Student: The target is a protein of the polyketide cyclase / dehydrase and lipid transport family: MPTVSRTFSVSPPPRVVVEYLKDFANAVEWDPGTQRCTRIDSGAIDVGASWHNVSRIFGFTAELTYTLDTLGDGSIVFVGKNKGSTSVERIYIDAASTGSVITYRNELEMHGLLVLLNPLLKLAFEKLANETEKQLTTVLNRLPIEEKK

The starting design is a 93-residue minibinder: LRREDAERVEVDGYTVLIFRNGEPVGEEFDDASEEALERGDRIAKEVAREHGFVRVKLIKPLVLEGVRYLVYKTAVREPDGAMAARYIFVPAD

Modelled complex:
Amino acid sequence: MPTVSRTFSVSPPPRVVVEYLKDFANAVEWDPGTQRCTRIDSGAIDVGASWHNVSRIFGFTAELTYTLDTLGDGSIVFVGKNKGSTSVERIYIDAASTGSVITYRNELEMHGLLVLLNPLLKLAFEKLANETEKQLTTVLNRLPIEEKK
Amino acid sequence: LRREDAERVEVDGYTVLIFRNGEPVGEEFDDASEEALERGDRIAKEVAREHGFVRVKLIKPLVLEGVRYLVYKTAVREPDGAMAARYIFVPAD
Repeated sequence: MPTVSRTFSVSPPPRVVVEYLKDFANAVEWDPGTQRCTRIDSGAIDVGASWHNVSRIFGFTAELTYTLDTLGDGSIVFVGKNKGSTSVERIYIDAASTGSVITYRNELEMHGLLVLLNPLLKLAFEKLANETEKQLTTVLNRLPIEEKK
Repeated sequence: LRREDAERVEVDGYTVLIFRNGEPVGEEFDDASEEALERGDRIAKEVAREHGFVRVKLIKPLVLEGVRYLVYKTAVREPDGAMAARYIFVPAD
């Protein structure tokens, strides 16, 4: 199962980061593959919230249904599924003197014969993870550092 | 992505490309001048404003079919409420 991980610093405190990232529709702004993301259910975002995500990666179009599996003070887990794959997006947000330290981890499980491509795809996914870190850092650093008390 | 598939917009003598779909992939470069970056930002914002796109952000400089572009990611709210990406390619040279 291919896994990529990046750890990096951003300016906002964890509460601000969690409020932004828990809404998976915002992935349009920070996930390089996401082309369209639509909330499926309604109401406040909490565990069980779901989104239909349309992504295009390396010329392939993938559609997954993502569900918010975990939402804590410094952790967010999204699980996306379709017939051919399961994607687990894990985001850990730790307080630091300069704001927050983000650990972004993506696990992608391909099904059937596509699993045989995993070693060849690892380098490509590492490159994609670099782009995700860059876009996440840019987007999160535009958020307010603090304030709405 | 193919350049022939893009919507084309002319701004200040530059041919700007707009893509509705597709991850921008290509050979990246890192030697764009400060002037090119400032011009790219201005042009990208103008194109976005004309099309109703929001949240203009430079995401990477890349080469597409031999042409050096500054690639901006934007977002638009579609009629069904979805958020969708749009990409603006501004020539760097």

What does the site look like?

Tutor: On the target, a strand carries Q35, R36, C37 and T38, with R56 to G59 nearby. Helices contribute A25, V28 and E29, plus a face running from E131 to R142. All structures and binding effects here are computed, not measured.

Student: The first round changes a binder loop with N21E. What happens?

Tutor: Predicted affinity is about the same, so the start remains the working design. Neither version has a reliable placement on the target, leaving no contacts to interpret.

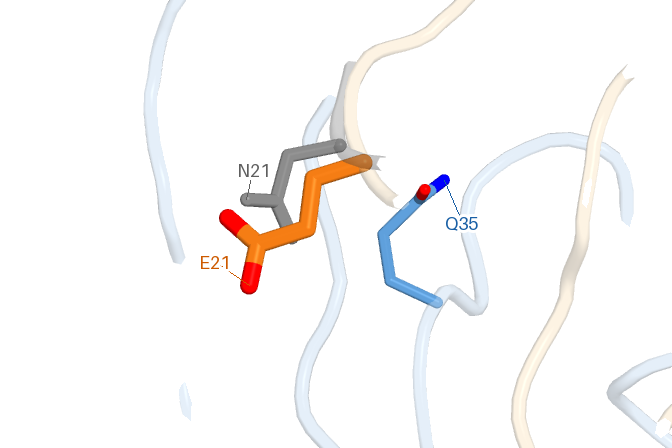
N21E near target Q35, with the old side chain gray, the new one orange and target residues blue. Here and below, any dashes link polar atoms that lie close in one sampled model; some don't hold up in repeat predictions, and the text doesn't count them.

Student: What about Y87K, in the binder's fifth strand?

Tutor: It is inferior by the score. An aromatic ring gives way to a flexible, charged chain, but the docking is too uncertain to say why that matters.

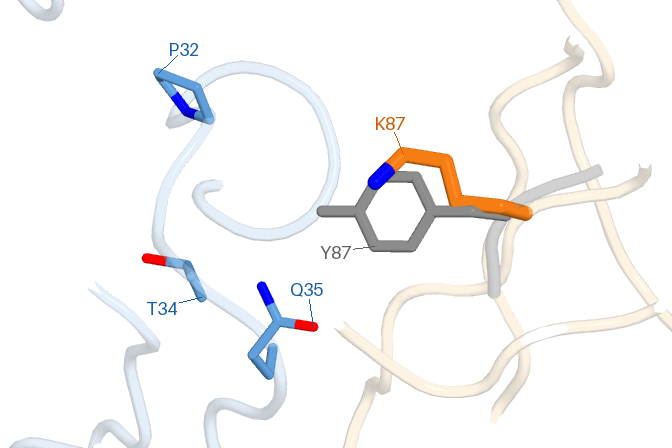
Y87K with target P32, T34 and Q35.

Student: And E23H, in a loop?

Tutor: The score holds roughly level, and E23 stays. With either acid or imidazole here, the binder's placement is unresolved.

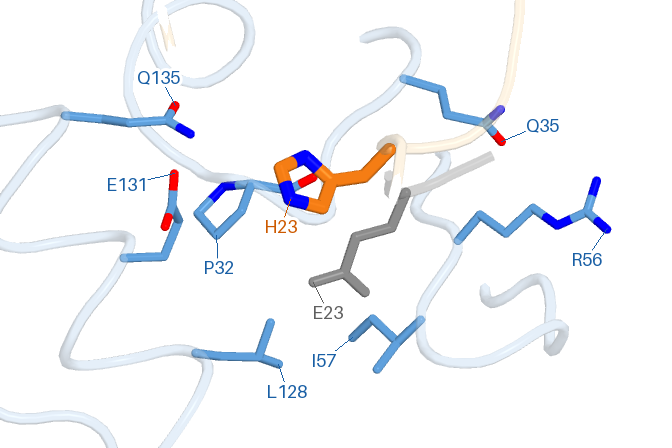
E23H with target residues including Q35, R56 and I57.

Student: How does A84Y fare, in the fifth strand?

Tutor: Predicted affinity decreases. Tyrosine is much bulkier than alanine, though without a trustworthy pose, crowding is only a guess.

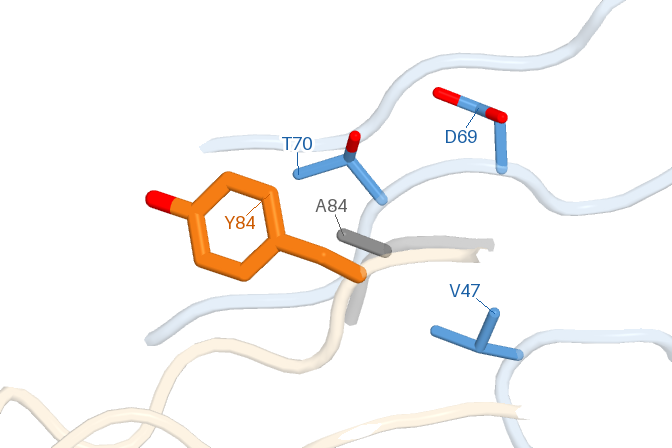
A84Y, with the old binder laid onto the new pose, and target V47, D69 and T70.

Student: And next door, M83Y?

Tutor: That variant is inferior by the score. A rigid ring replaces a pliable chain, but neither model is dependable enough to explain the loss.

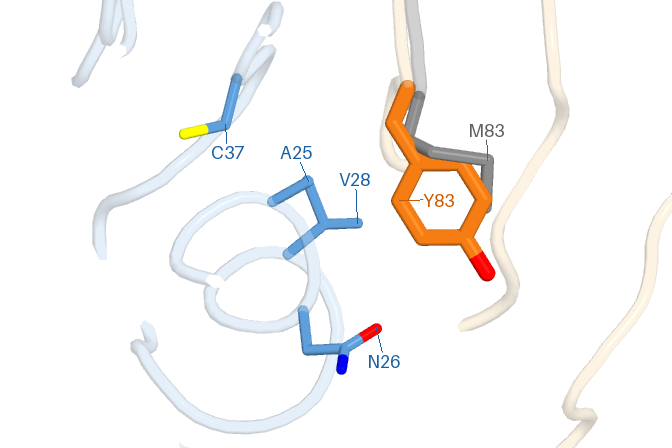
M83Y with target A25, N26, V28 and C37.

Student: What does K45E do, in the binder's first helix?

Tutor: Predicted affinity increases, and this becomes the working design. The binder now docks convincingly, yet E45 makes no lasting target contact. The charge reversal may act indirectly, through the binder's fold or overall charge.

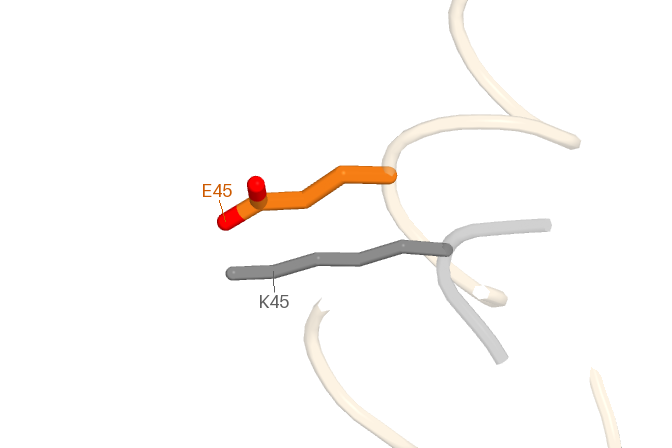
K45E, with no target residue close enough to draw.

Student: Next comes K60A, in the third strand.

Tutor: It makes little difference to the score, so K60 stays. Lysine grazes target E131, while alanine grazes target K134, and binder A82 loses its packing against target R36. The lysine seems to contribute little in this design.

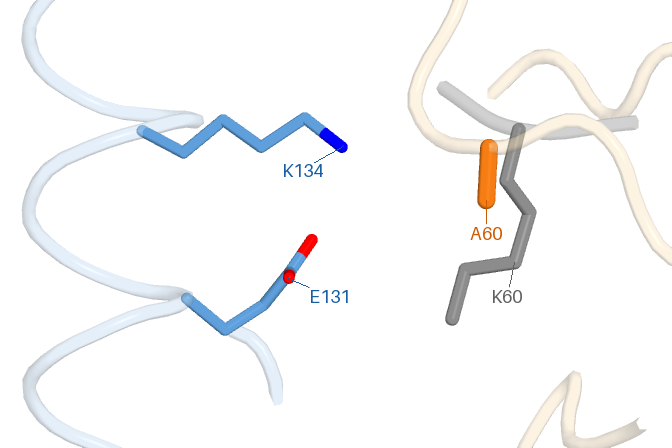
K60A with target E131 and K134.

Student: What about K73T, in the fourth strand?

Tutor: Predicted affinity decreases. K73 hydrogen-bonds to the backbone of target V28 and D31, and with threonine the whole placement becomes uncertain. Lysine's long arm can bring an amino group to backbone carbonyls that threonine probably cannot reach.

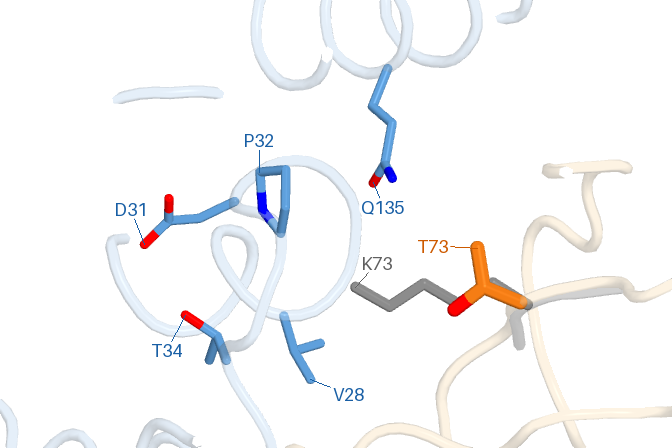
K73T with target V28, D31, P32, T34 and Q135.

Student: And the loop change V54S?

Tutor: Predicted affinity increases greatly, and S54 joins E45 in the working design. Valine has no steady contact, and serine only brushes target E29, but the neighbours rearrange. Binder K57 gains a hydrogen bond to target Q135. Binder R55 gives up its packing and salt bridge with target E29 to lie against target R142, despite their like charges. A small polar residue may let this loop settle differently.

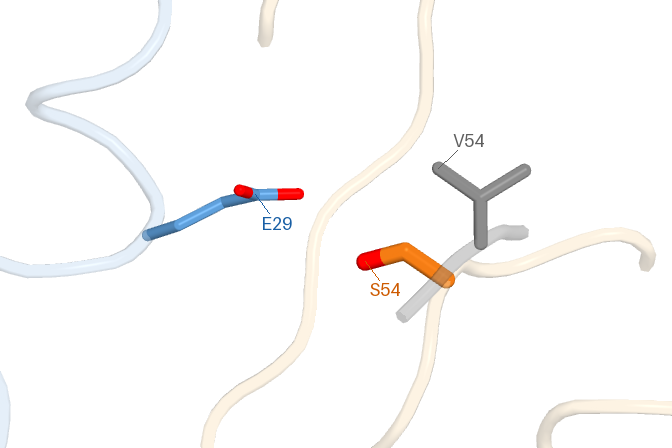
V54S with target E29.

Student: What happens with K57A, in the third strand?

Tutor: The score scarcely moves, and K57 is retained. Lysine hydrogen-bonds to target Q135 and the E29 backbone, and rests against Q135, T138 and V139. Alanine keeps only the T138 contact. Meanwhile, binder R55 regains its bridge to E29 and binder A75 meets target V28, which may compensate.

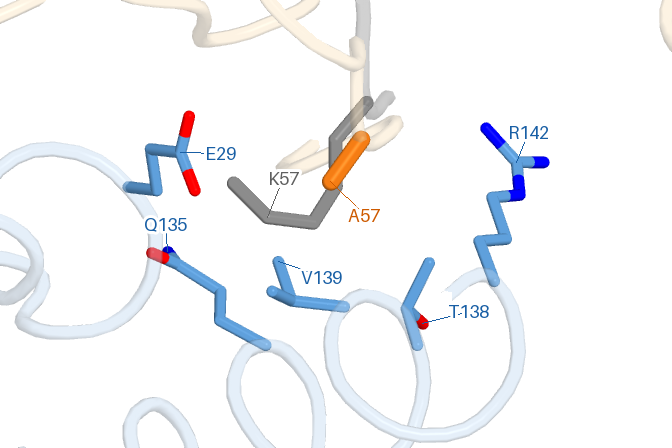
K57A with target E29, Q135, T138, V139 and R142.

Student: Back at position 84, how does A84F do?

Tutor: It is far inferior by the score. Alanine lightly touches target V28, Q35 and R36. Phenylalanine presses against R36, which loses its salt bridges to binder E78 and D80 and its contact with A82. The ring probably displaces that arginine. Tyrosine also scores lower here, suggesting little room for aromatics.

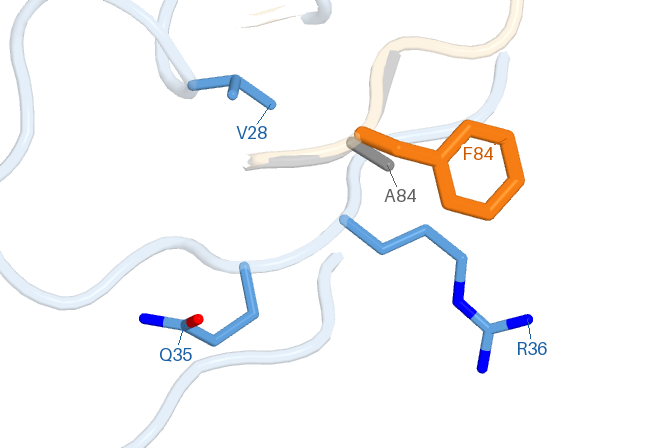
A84F with target V28, Q35 and R36.

Student: And A82N, on the same strand?

Tutor: Predicted affinity decreases sharply. Alanine sits against target R36 and T38, whereas asparagine keeps only T38, adding a hydrogen bond to it. Binder A75 and A84 gain some packing, but D80 loses its bridge to target R36, and K57 its bond to target Q135. Those losses apparently outweigh the gains.

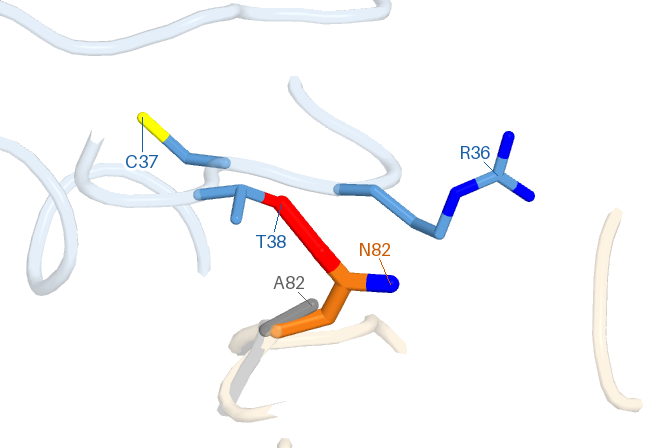
A82N with target R36, C37 and T38.

Student: What does the loop change G22I bring?

Tutor: It is superior by the score and enters the working design. Both residues hydrogen-bond to target Q35 through their own backbone. The only new contact puts binder R20 near the like-charged target R36, which hardly explains a gain. Perhaps isoleucine restrains a loop that glycine leaves flexible.

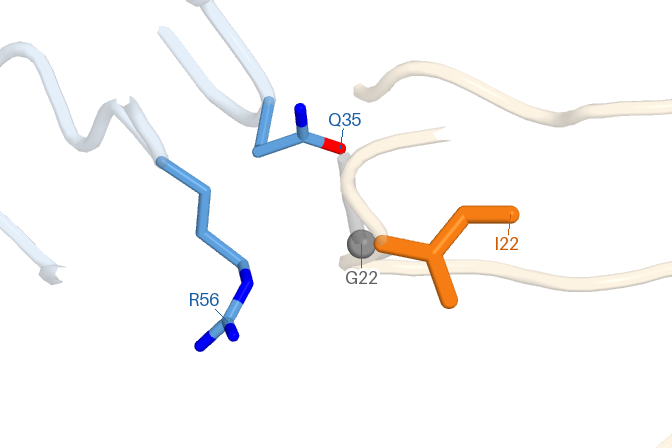
G22I with target Q35 and R56.

Student: How about M83I?

Tutor: Predicted affinity is essentially unchanged, so M83 stays. Both residues pair backbone to backbone with target C37 and touch V28, although isoleucine misses target A25, and binder R20 leaves R36. Preserving the strand pairing and some hydrophobic contact may be enough.

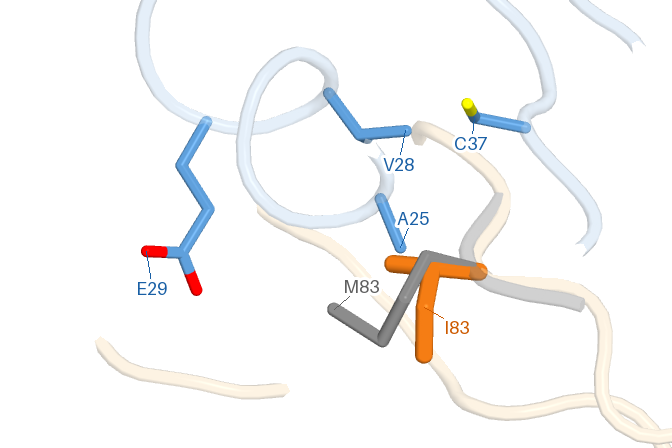
M83I with target A25, V28, E29 and C37.

Student: R55E reverses a loop charge. What follows?

Tutor: The result is inferior by the score. Arginine lies against target R142, and glutamate turns that like-charge contact into a salt bridge while also touching target V139. However, it now abuts the acidic target E29, and binder K57 loses its bond to Q135. With both charges nearby, the change seems to trade one repulsion for another.

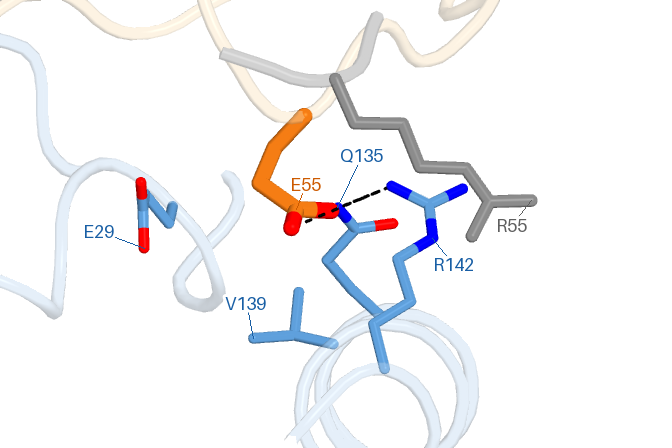
R55E, with the old binder laid onto the new pose, and target E29, Q135, V139 and R142.

Student: What about A82E?

Tutor: Predicted affinity decreases. In this working design, alanine rests on target T38. Glutamate adds a hydrogen bond there and forms a salt bridge with target R36, but binder E78 and D80 both lose theirs. As with asparagine, a larger polar group seems to disturb the existing arrangement around R36.

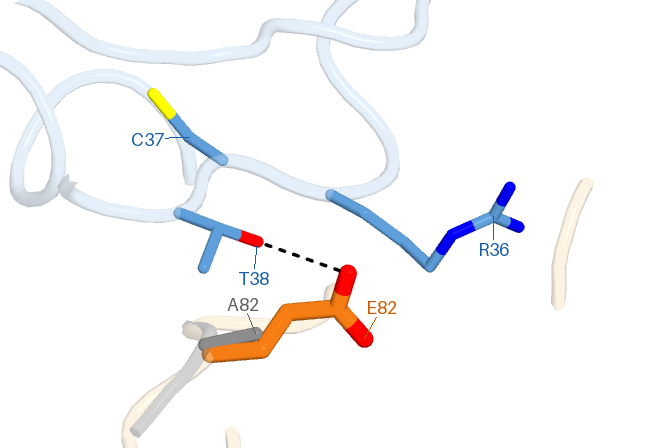
A82E with target R36, C37 and T38.

Student: And the round with E23V?

Tutor: It comes out inferior by the score. Glutamate lies along target I57 and hydrogen-bonds to the backbone of F58 and G59. Valine touches target R56 instead, and binder K73 loses its bond to the target T34 backbone. Losing a side chain that can hydrogen-bond probably costs this loop an anchor. Histidine, which is polar, makes no difference earlier, though in a design without a settled pose.

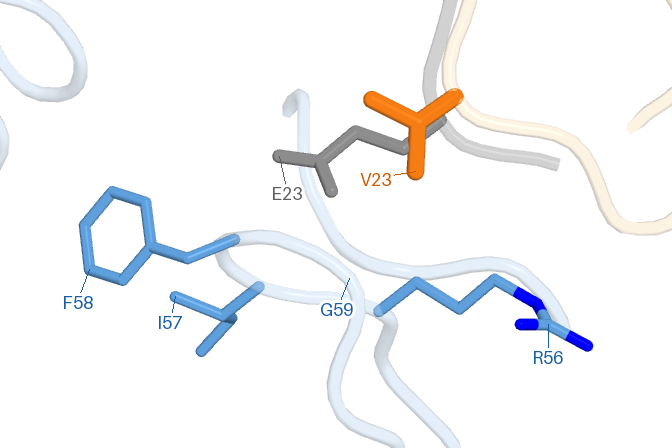
E23V with target R56, I57, F58 and G59.

Student: Which design is best overall?

Tutor: The one carrying G22I/K45E/V54S, which is far superior to the start by the score and has a confidently predicted interface: LRREDAERVEVDGYTVLIFRNIEPVGEEFDDASEEALERGDRIAEEVAREHGFSRVKLIKPLVLEGVRYLVYKTAVREPDGAMAARYIFVPAD

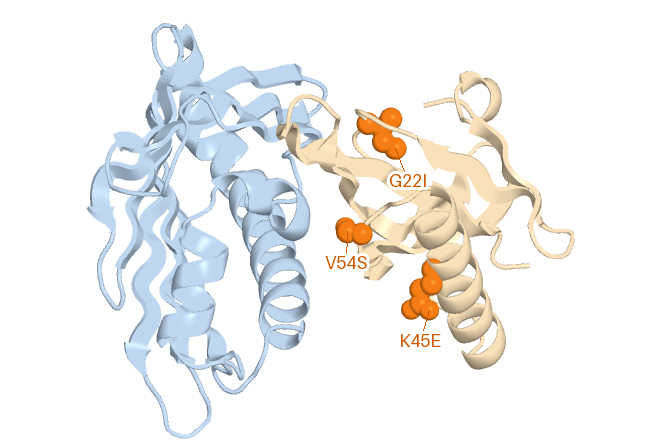
The final complex, with the target pale blue, the binder pale orange and side chains that differ from the start as orange spheres.

Student: So what does this target want from a binder?

Tutor: The predictions favor a strand that pairs with the target's, joining the backbones of binder M83 and A85 to target C37 and Q35, with binder Y87 also bonding to Q35. Methionine or isoleucine suits position 83. Alanines at 82 and 84 appear to leave room for the acidic E78 and D80 to hold target R36.

Around that strand, they favor polar side chains that reach target backbone: K73 for V28, D31 and T34, and E23 for F58 and G59. Binder K57 and K60 meet the target helix bearing Q135 and E131, though each tolerates alanine where tried. I22, E45 and S54 are preferred, probably for indirect reasons.

The changes to avoid are aromatics at 83 or 84, larger polar residues at 82, an acid at 55, lysine at 87, and short branched replacements at 23 or 73. Here, a new hydrogen bond or salt bridge tends not to raise predicted affinity when it displaces those already in place.